# A nanobody against an Ig-like domain-containing protein from Neisseriaceae

Target sequence: MKKALFLALCGLFAAAAHAGCTESGQQCVHYKNGNVAGEGACSVKKCQTPTGSSLSWKQKNGPAVSVETDAKSGKTLVNKKPGGQVKNGNAASMGLTCYAADANKNEQFCATSY

Starting nanobody, numbered sequentially along the chain: QVQLVESGGGLVQAGGSLRLSCAASGFTVRNNRMHWYRQAPGKEREWVAAIEDDDGSTHYADSVKGRFTISRDNAKNTVYLQMNSLKPEDTAVYYCNVLVRNSRGDRTFYWGQGTQVTVSS

Predicted starting complex, target first:
Amino acid sequence: MKKALFLALCGLFAAAAHAGCTESGQQCVHYKNGNVAGEGACSVKKCQTPTGSSLSWKQKNGPAVSVETDAKSGKTLVNKKPGGQVKNGNAASMGLTCYAADANKNEQFCATSY
Amino acid sequence: QVQLVESGGGLVQAGGSLRLSCAASGFTVRNNRMHWYRQAPGKEREWVAAIEDDDGSTHYADSVKGRFTISRDNAKNTVYLQMNSLKPEDTAVYYCNVLVRNSRGDRTFYWGQGTQVTVSS
Repeated sequence: MKKALFLALCGLFAAAAHAGCTESGQQCVHYKNGNVAGEGACSVKKCQTPTGSSLSWKQKNGPAVSVETDAKSGKTLVNKKPGGQVKNGNAASMGLTCYAADANKNEQFCATSY
Repeated sequence: QVQLVESGGGLVQAGGSLRLSCAASGFTVRNNRMHWYRQAPGKEREWVAAIEDDDGSTHYADSVKGRFTISRDNAKNTVYLQMNSLKPEDTAVYYCNVLVRNSRGDRTFYWGQGTQVTVSS
């Protein structure tokens, strides 16, 4: 016997989607082959446009990082290559979300999940 | 052996202040980037503040910027977190943290046991 479907009424809050960017102070960690290659405070820029969204930051003494998601296809690029979010248990325990290119999951770029 | 011991937590009313301490041993705080993290019940651990090993510059999460100040006393090998204008949302266990090399030569994050901060409304 199936339970009745409850329609959850979300409060009607108009969250205005805007084309623009915000920056926030975060912690960023760069992993290579499961080891910390770099860590430090970072300024993460989050942008939303009609065509998609992006995160970008610069690792201290390391590479610039970009994570771009196309709104139409849902495809994600990590440093301009196909990729996405990856699991990293050590990073997750620190409240970090990690990204890697599909072709190189041994190199991971992690930032605070604010 | 690397050890971090936090202290100074307690119960405080909203708008109040606390100063946390992190006594370090097994490494020098001057030569290592030091961090404060916090974890509220049912939430992920969250980065709060850092002090750089090179120039001693400081960095803060947006949620605490302007209210919290990280500092260090190299002679006491101790890091501090001065927390002002406390809010109920600041209620958490506060941890200090450092990245140093373990016995295998790998850089590893080390944590203290934490100190509880409770901010009542």

All structures and changes in binding described here were predicted by computation, not measured.

## CDR1 and CDR3 along the target's strands

The first step combined R33T, L99Y and D106S. In CDR1, Arg33 formed a salt bridge and a backbone hydrogen bond with target Glu39 and packed against Gly40, close to the like-charged Lys60. In CDR3, Leu99 rested on target Val36 and Glu39, while Asp106 grazed Asn35. The variant scored far below the starting design, which remained the baseline. No reliable docking emerged, so the loss could not be traced to any one substitution.

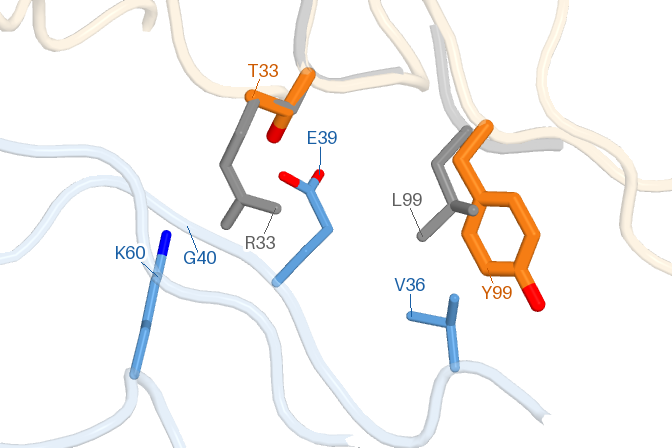
L99Y and R33T are overlaid on the baseline pose near Val36, Glu39, Gly40 and Lys60, with old side chains in gray, new ones in orange and target residues in blue. In every panel, a dashed line is a polar contact in that particular model; the text goes by what most predictions agree on, which may be fewer bonds.

Next, F109W enlarged a CDR3 ring that lay against target Val29, Val36, Glu39 and Met94. This substitution was predicted to boost binding and was kept. Trp109 gave up Val36 but held the other contacts and hydrogen-bonded to target Asn90, while the binder's Leu99 slipped off Glu39. The indole probably suited this partly greasy patch by offering a broad face along with a hydrogen-bond donor.

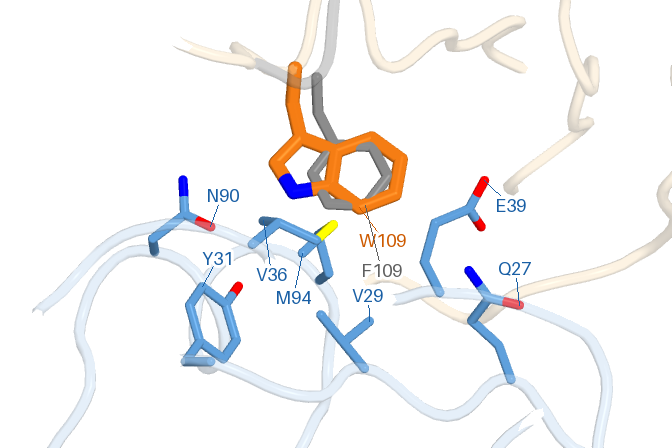
F109W is shown among target residues including Val29, Glu39, Asn90 and Met94.

The third step made H35I, L99F and W109L. The binder's His35 had hydrogen-bonded to target Glu39, Leu99 had touched Val36, and Trp109 had covered the patch around Val29 and Met94. Predicted binding diminished sharply, and the baseline stood. The model could not place this variant convincingly, perhaps because a polar anchor and a large packing surface had been removed together.

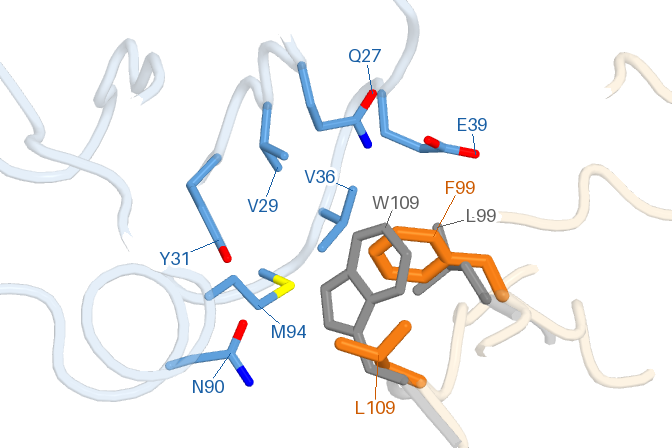
W109L and L99F are overlaid on the baseline pose beside target Val29, Val36, Glu39 and Met94.

R33N, D106R and R107K followed. Arg33 still paired with target Glu39 near Lys60, Asp106 had no lasting partner, and Arg107 hydrogen-bonded to the backbone of target Val36. The combination scored above the baseline and replaced it. Asn33 kept a hydrogen bond and packing with Glu39, Arg106 hydrogen-bonded to target Asn35, and Lys107 only brushed Val36 and Ala37. Framework Trp47 also reached target Gly25. Relief of repulsion from Lys60 may have helped, although its share could not be separated from the rest.

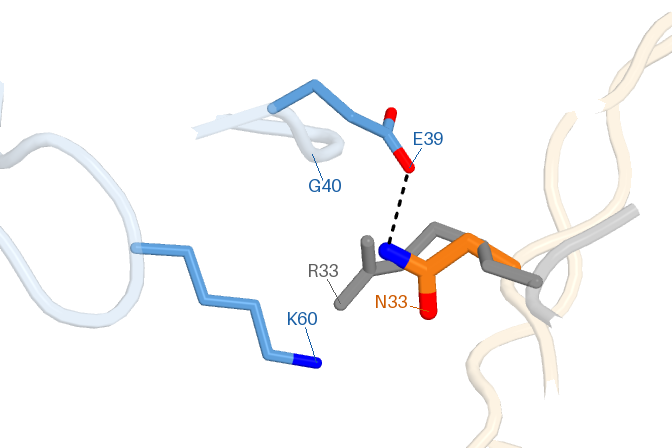
R33N is shown with target Glu39, Gly40 and Lys60.

The fifth step altered CDR3 with L99R, K107W and W109A. Leu99 was again touching target Val36 and Glu39, and Lys107 lay lightly against Val36 and Ala37. Trp109 packed on Val29, Glu39 and Met94, now without its bond to Asn90. The variant scored far below the baseline and was discarded. It had no dependable pose, but stripping away the indole and putting a charge beside Val36 were both plausible costs.

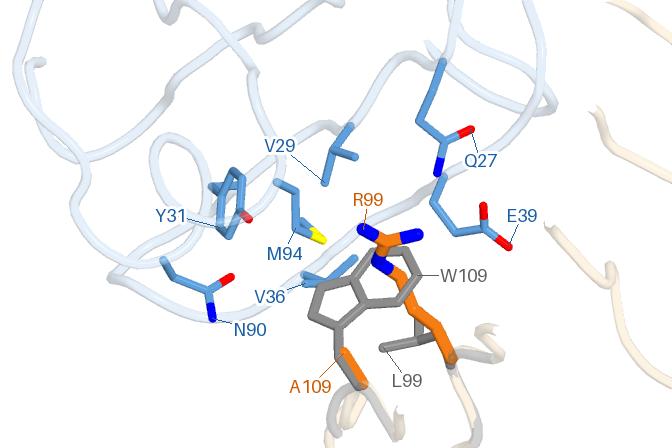
W109A and L99R are overlaid on the baseline pose near target Val29, Val36, Glu39 and Met94.

## The rim and the contacts around Glu39

N31D, D54N and R106K came next. The binder's Asn31 made no steady contact, Asp54 in CDR2 just reached target Lys60, and Arg106 hydrogen-bonded to target Asn35. Together the substitutions were predicted to boost binding, and all were carried forward. Neither Asp31 nor Asn54 engaged the target consistently, and Lys106 only skimmed Gly34 and Asn35, so the contacts did not explain the gain.

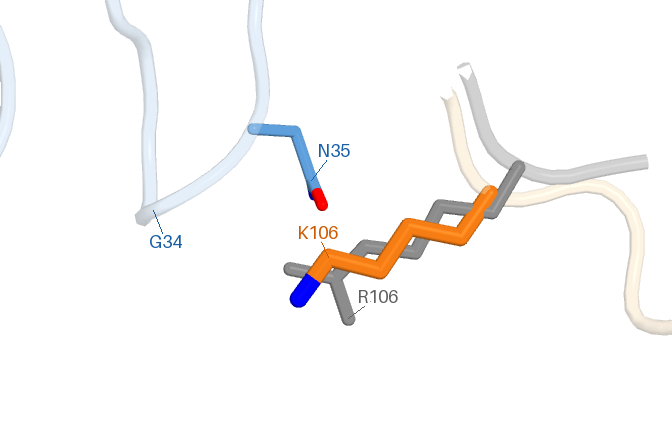
R106K is shown beside target Gly34 and Asn35.

H35L then replaced the histidine that hydrogen-bonded to target Glu39. It was predicted to diminish binding greatly and was dropped. Leu35 packed on target Gln27 instead. The binder's Leu99 picked up contact with Glu39, but Asp62 lost its hydrogen bond to the backbone of target Gly25. Leucine cannot donate a side-chain hydrogen bond, and the extra packing apparently did not make up for depriving the carboxylate of that partner.

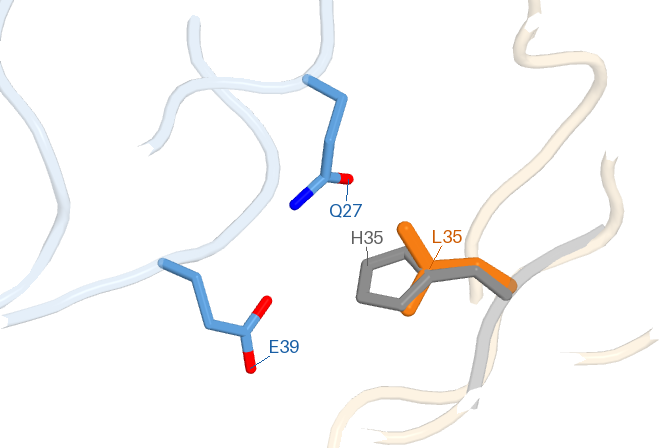
H35L is shown with target Gln27 and Glu39.

The eighth step paired N54G with W109Y. Asn54 had no regular contact, whereas Trp109 spanned target Val29, Glu39 and Met94. This variant scored below the baseline and was not kept. Gly54 also stayed clear of the target, and Tyr109 retained only Met94. Lost packing was the likelier cause, though glycine might also have loosened CDR2.

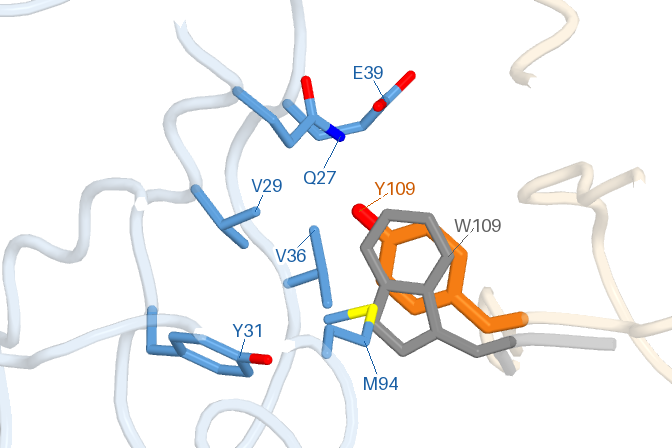
W109Y is shown near target Val29, Glu39 and Met94.

W109Y was then combined with K106R, which changed a lysine lightly touching target Gly34 and Asn35. Again the variant scored below the baseline and was set aside. Arg106 merely grazed Asn35, and Tyr109 once more held only Met94. The same loss alongside two different substitutions suggested that tyrosine fitted this patch less well than tryptophan.

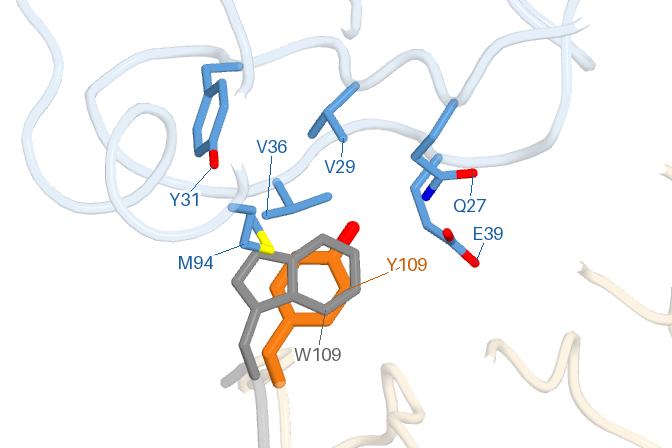
W109Y, from the variant with K106R, is shown among target Val29, Val36, Glu39 and Met94.

## CDR2 near Lys60 and the neighboring contacts

The tenth step introduced N33T and E52H. Asn33 hydrogen-bonded to and packed against target Glu39, and Glu52 in CDR2 formed a salt bridge with target Lys60. The pair was predicted to boost binding and became the baseline. Thr33 made only glancing contact with Glu39 and Lys60, but His52 packed against Ala41 and Lys60 and hydrogen-bonded to the Ala41 backbone. The binder's Asp53 took over the salt bridge, and Leu99 regained Glu39. The design may thus have gained a grip on the target strand without sacrificing its charge pair, though neither substitution was tested alone.

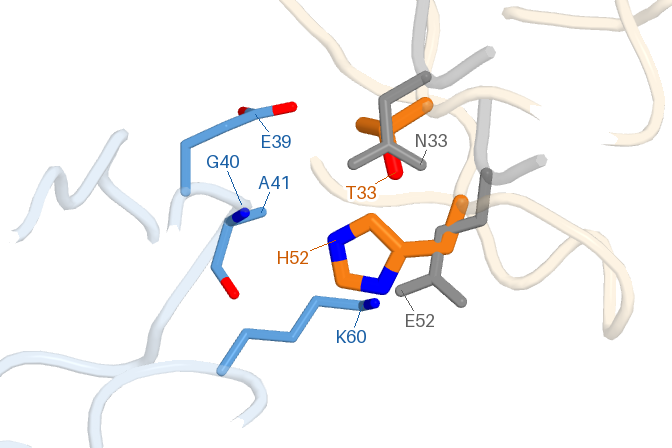
E52H and N33T are shown with target Glu39, Gly40, Ala41 and Lys60.

H52E, K107Y and W109F were tried together. His52 held target Ala41 and Lys60, Lys107 brushed Val36, and Trp109 covered Val29, Glu39 and Met94. The result scored far below the baseline, which was retained. Glu52 hardly reached its neighbors, Phe109 lacked the Glu39 contact, and the binder's Trp47 left Ala41. Tyr107 did pack on Val36, and the binder's His35 and Tyr37 engaged target Gln27. These additions seemingly could not offset the reversal of two earlier substitutions.

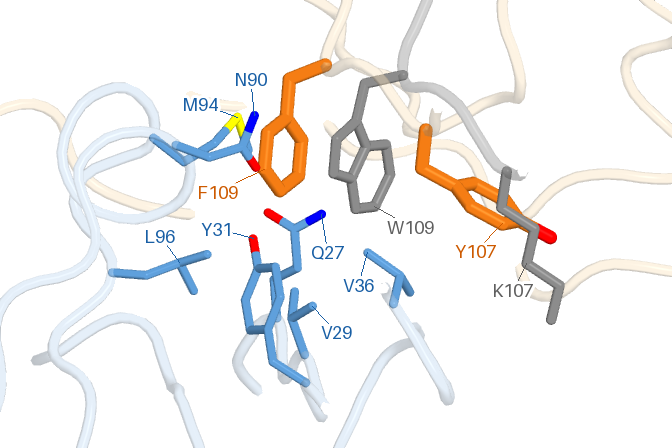
W109F and K107Y are shown near target Val29, Val36 and Met94.

H35L was revisited on this newer baseline, where His35 still hydrogen-bonded to target Glu39. Once more it was predicted to diminish binding severely and was rejected. This time no credible complex formed in the model, reinforcing the inference that Glu39 needed a polar partner here.

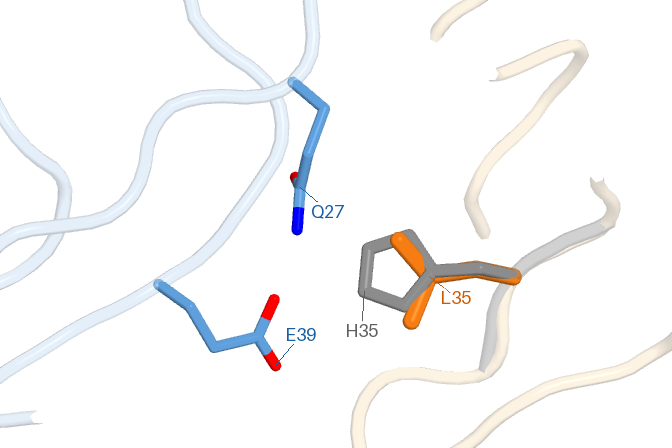
H35L is overlaid on the baseline pose beside target Gln27 and Glu39.

The next step made H52N and L99P, replacing the histidine against target Ala41 and Lys60 and the leucine against Val36 and Glu39. The variant scored far below the baseline and went no further. Asn52 reproduced the histidine's contacts, but Pro99 scarcely touched Glu39 and the nanobody shifted. Its Tyr37 gained a hydrogen bond to the backbone of target Met94, while His35 and Trp109 lost Glu39 and Trp47 lost Ala41. Proline was the stronger suspect, since it constrains the backbone and could have distorted the base of CDR3.

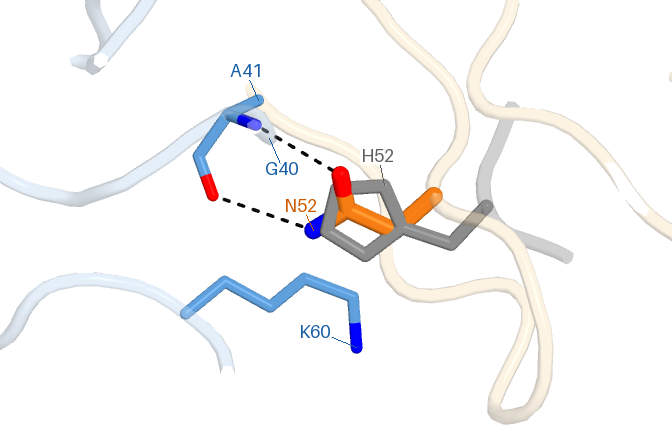
H52N is shown with target Gly40, Ala41 and Lys60.

D53Y changed the aspartate that formed the salt bridge with target Lys60. Predicted binding diminished steeply, so Asp53 stayed. Tyr53 found no steady partner, the binder's His52 let go of Ala41, and Leu99 lost Glu39. Framework Glu46 made a new contact with target Tyr114. The charge pair had probably helped hold CDR2 in place, which would explain why the losses spread beyond one residue.

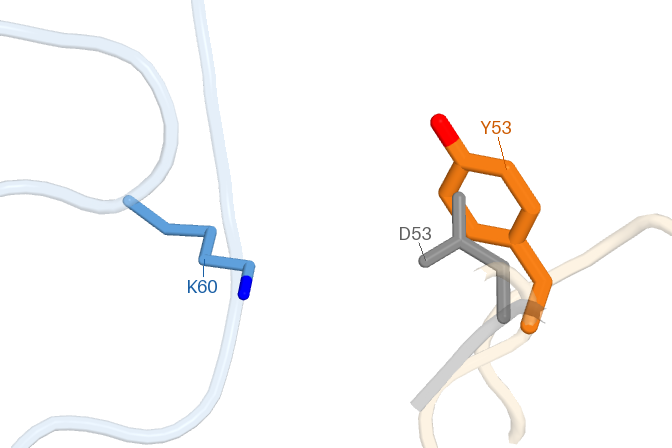
D53Y is shown beside target Lys60.

## The base of CDR3 against Val36

L99F was then made alone, at the leucine lying against target Val36 and Glu39. It scored far below the baseline and was not adopted. Phe99 kept Val36 but lost Glu39. A rigid, flat ring seemed to fit this space less well than a smaller branched chain, despite both being hydrophobic.

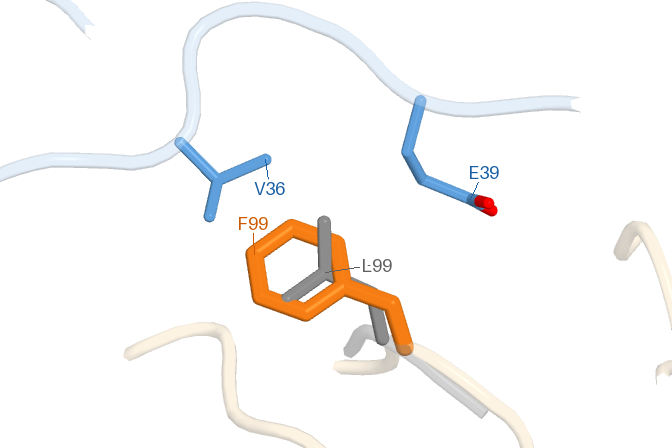
L99F is shown with target Val36 and Glu39.

Another step joined L99F with D53I and W109F. Leu99 touched target Val36 and Glu39, Asp53 paired with Lys60, and Trp109 lay across Val29, Glu39 and Met94. The trio was predicted to diminish binding markedly, leaving the baseline unchanged. No trustworthy pose was found. L99F might have been enough by itself, and the missing charge and smaller ring at 109 may have added to the loss.

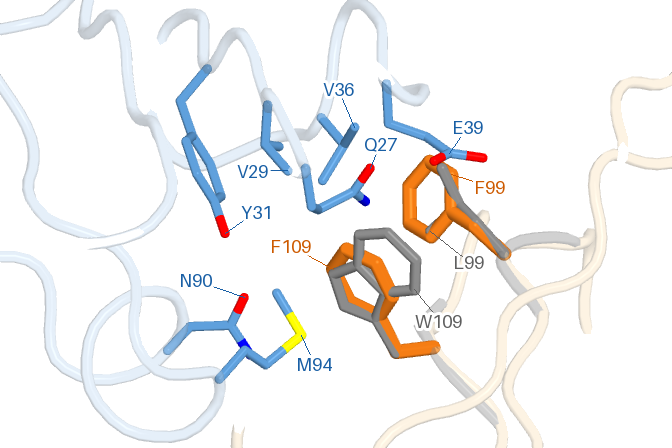
W109F and L99F are overlaid on the baseline pose near target Val29, Val36, Glu39 and Met94.

D53S, H59E and L99F altered the aspartate paired with target Lys60, a CDR2 histidine resting on Ala41, and the leucine on Val36 and Glu39. This variant scored far below the baseline and was discarded. Its placement was too uncertain to interpret. Because substitutions at 53 and 99 had each been costly alone, the result said little about position 59.

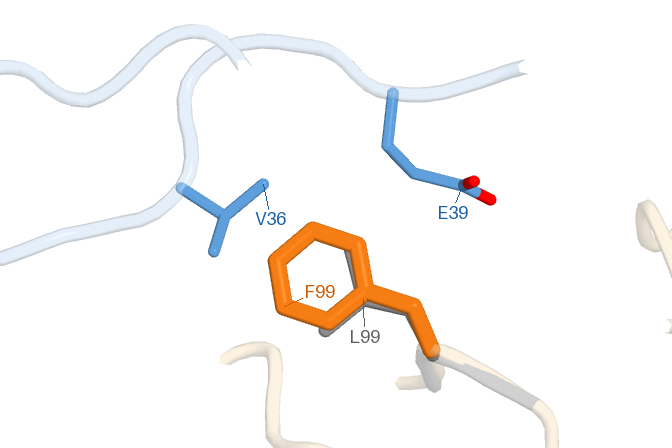
L99F, from the variant with D53S and H59E, is overlaid on the baseline pose beside target Val36 and Glu39.

## The interface as a whole

The best design was the one from the tenth step, carrying N31D, R33T, E52H, D54N, D106K, R107K and F109W. It scored far above the starting nanobody, and its interface was predicted with confidence.

Final sequence: QVQLVESGGGLVQAGGSLRLSCAASGFTVRDNTMHWYRQAPGKEREWVAAIHDNDGSTHYADSVKGRFTISRDNAKNTVYLQMNSLKPEDTAVYYCNVLVRNSRGKKTWYWGQGTQVTVSS

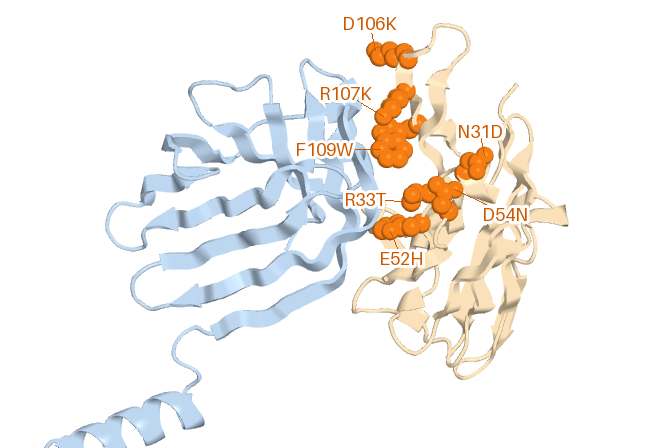
The final complex is shown with the target in pale blue, the binder in pale orange and side chains that differ from the start as orange spheres.

The predictions favored a binder that met the target's strands with both polar anchors and well-fitted hydrophobic side chains. Target Glu39 called for a hydrogen-bonding partner at binder position 35, supplied by histidine. Target Lys60 was best served by an acidic residue at 53, with histidine at 52 reaching the Ala41 backbone. Leucine at 99 suited Val36 and Glu39, and tryptophan at 109 was the preferred ring across Val29, Glu39 and Met94.

Around these, the binder's Tyr37 and Trp111 packed on target Met94, Trp47 lay along Gly25 to Gln27 and Ala41, His59 touched Ala41, and Asp62 touched Ser24. Their alternatives were largely unexplored. Binder positions 31, 33, 54, 106 and 107 accepted other polar residues and ended with little steady contact. The predictions argued against hydrophobic replacements at 35, loss of the charge at 53, an aromatic ring or probably proline at 99, and anything smaller than tryptophan at 109.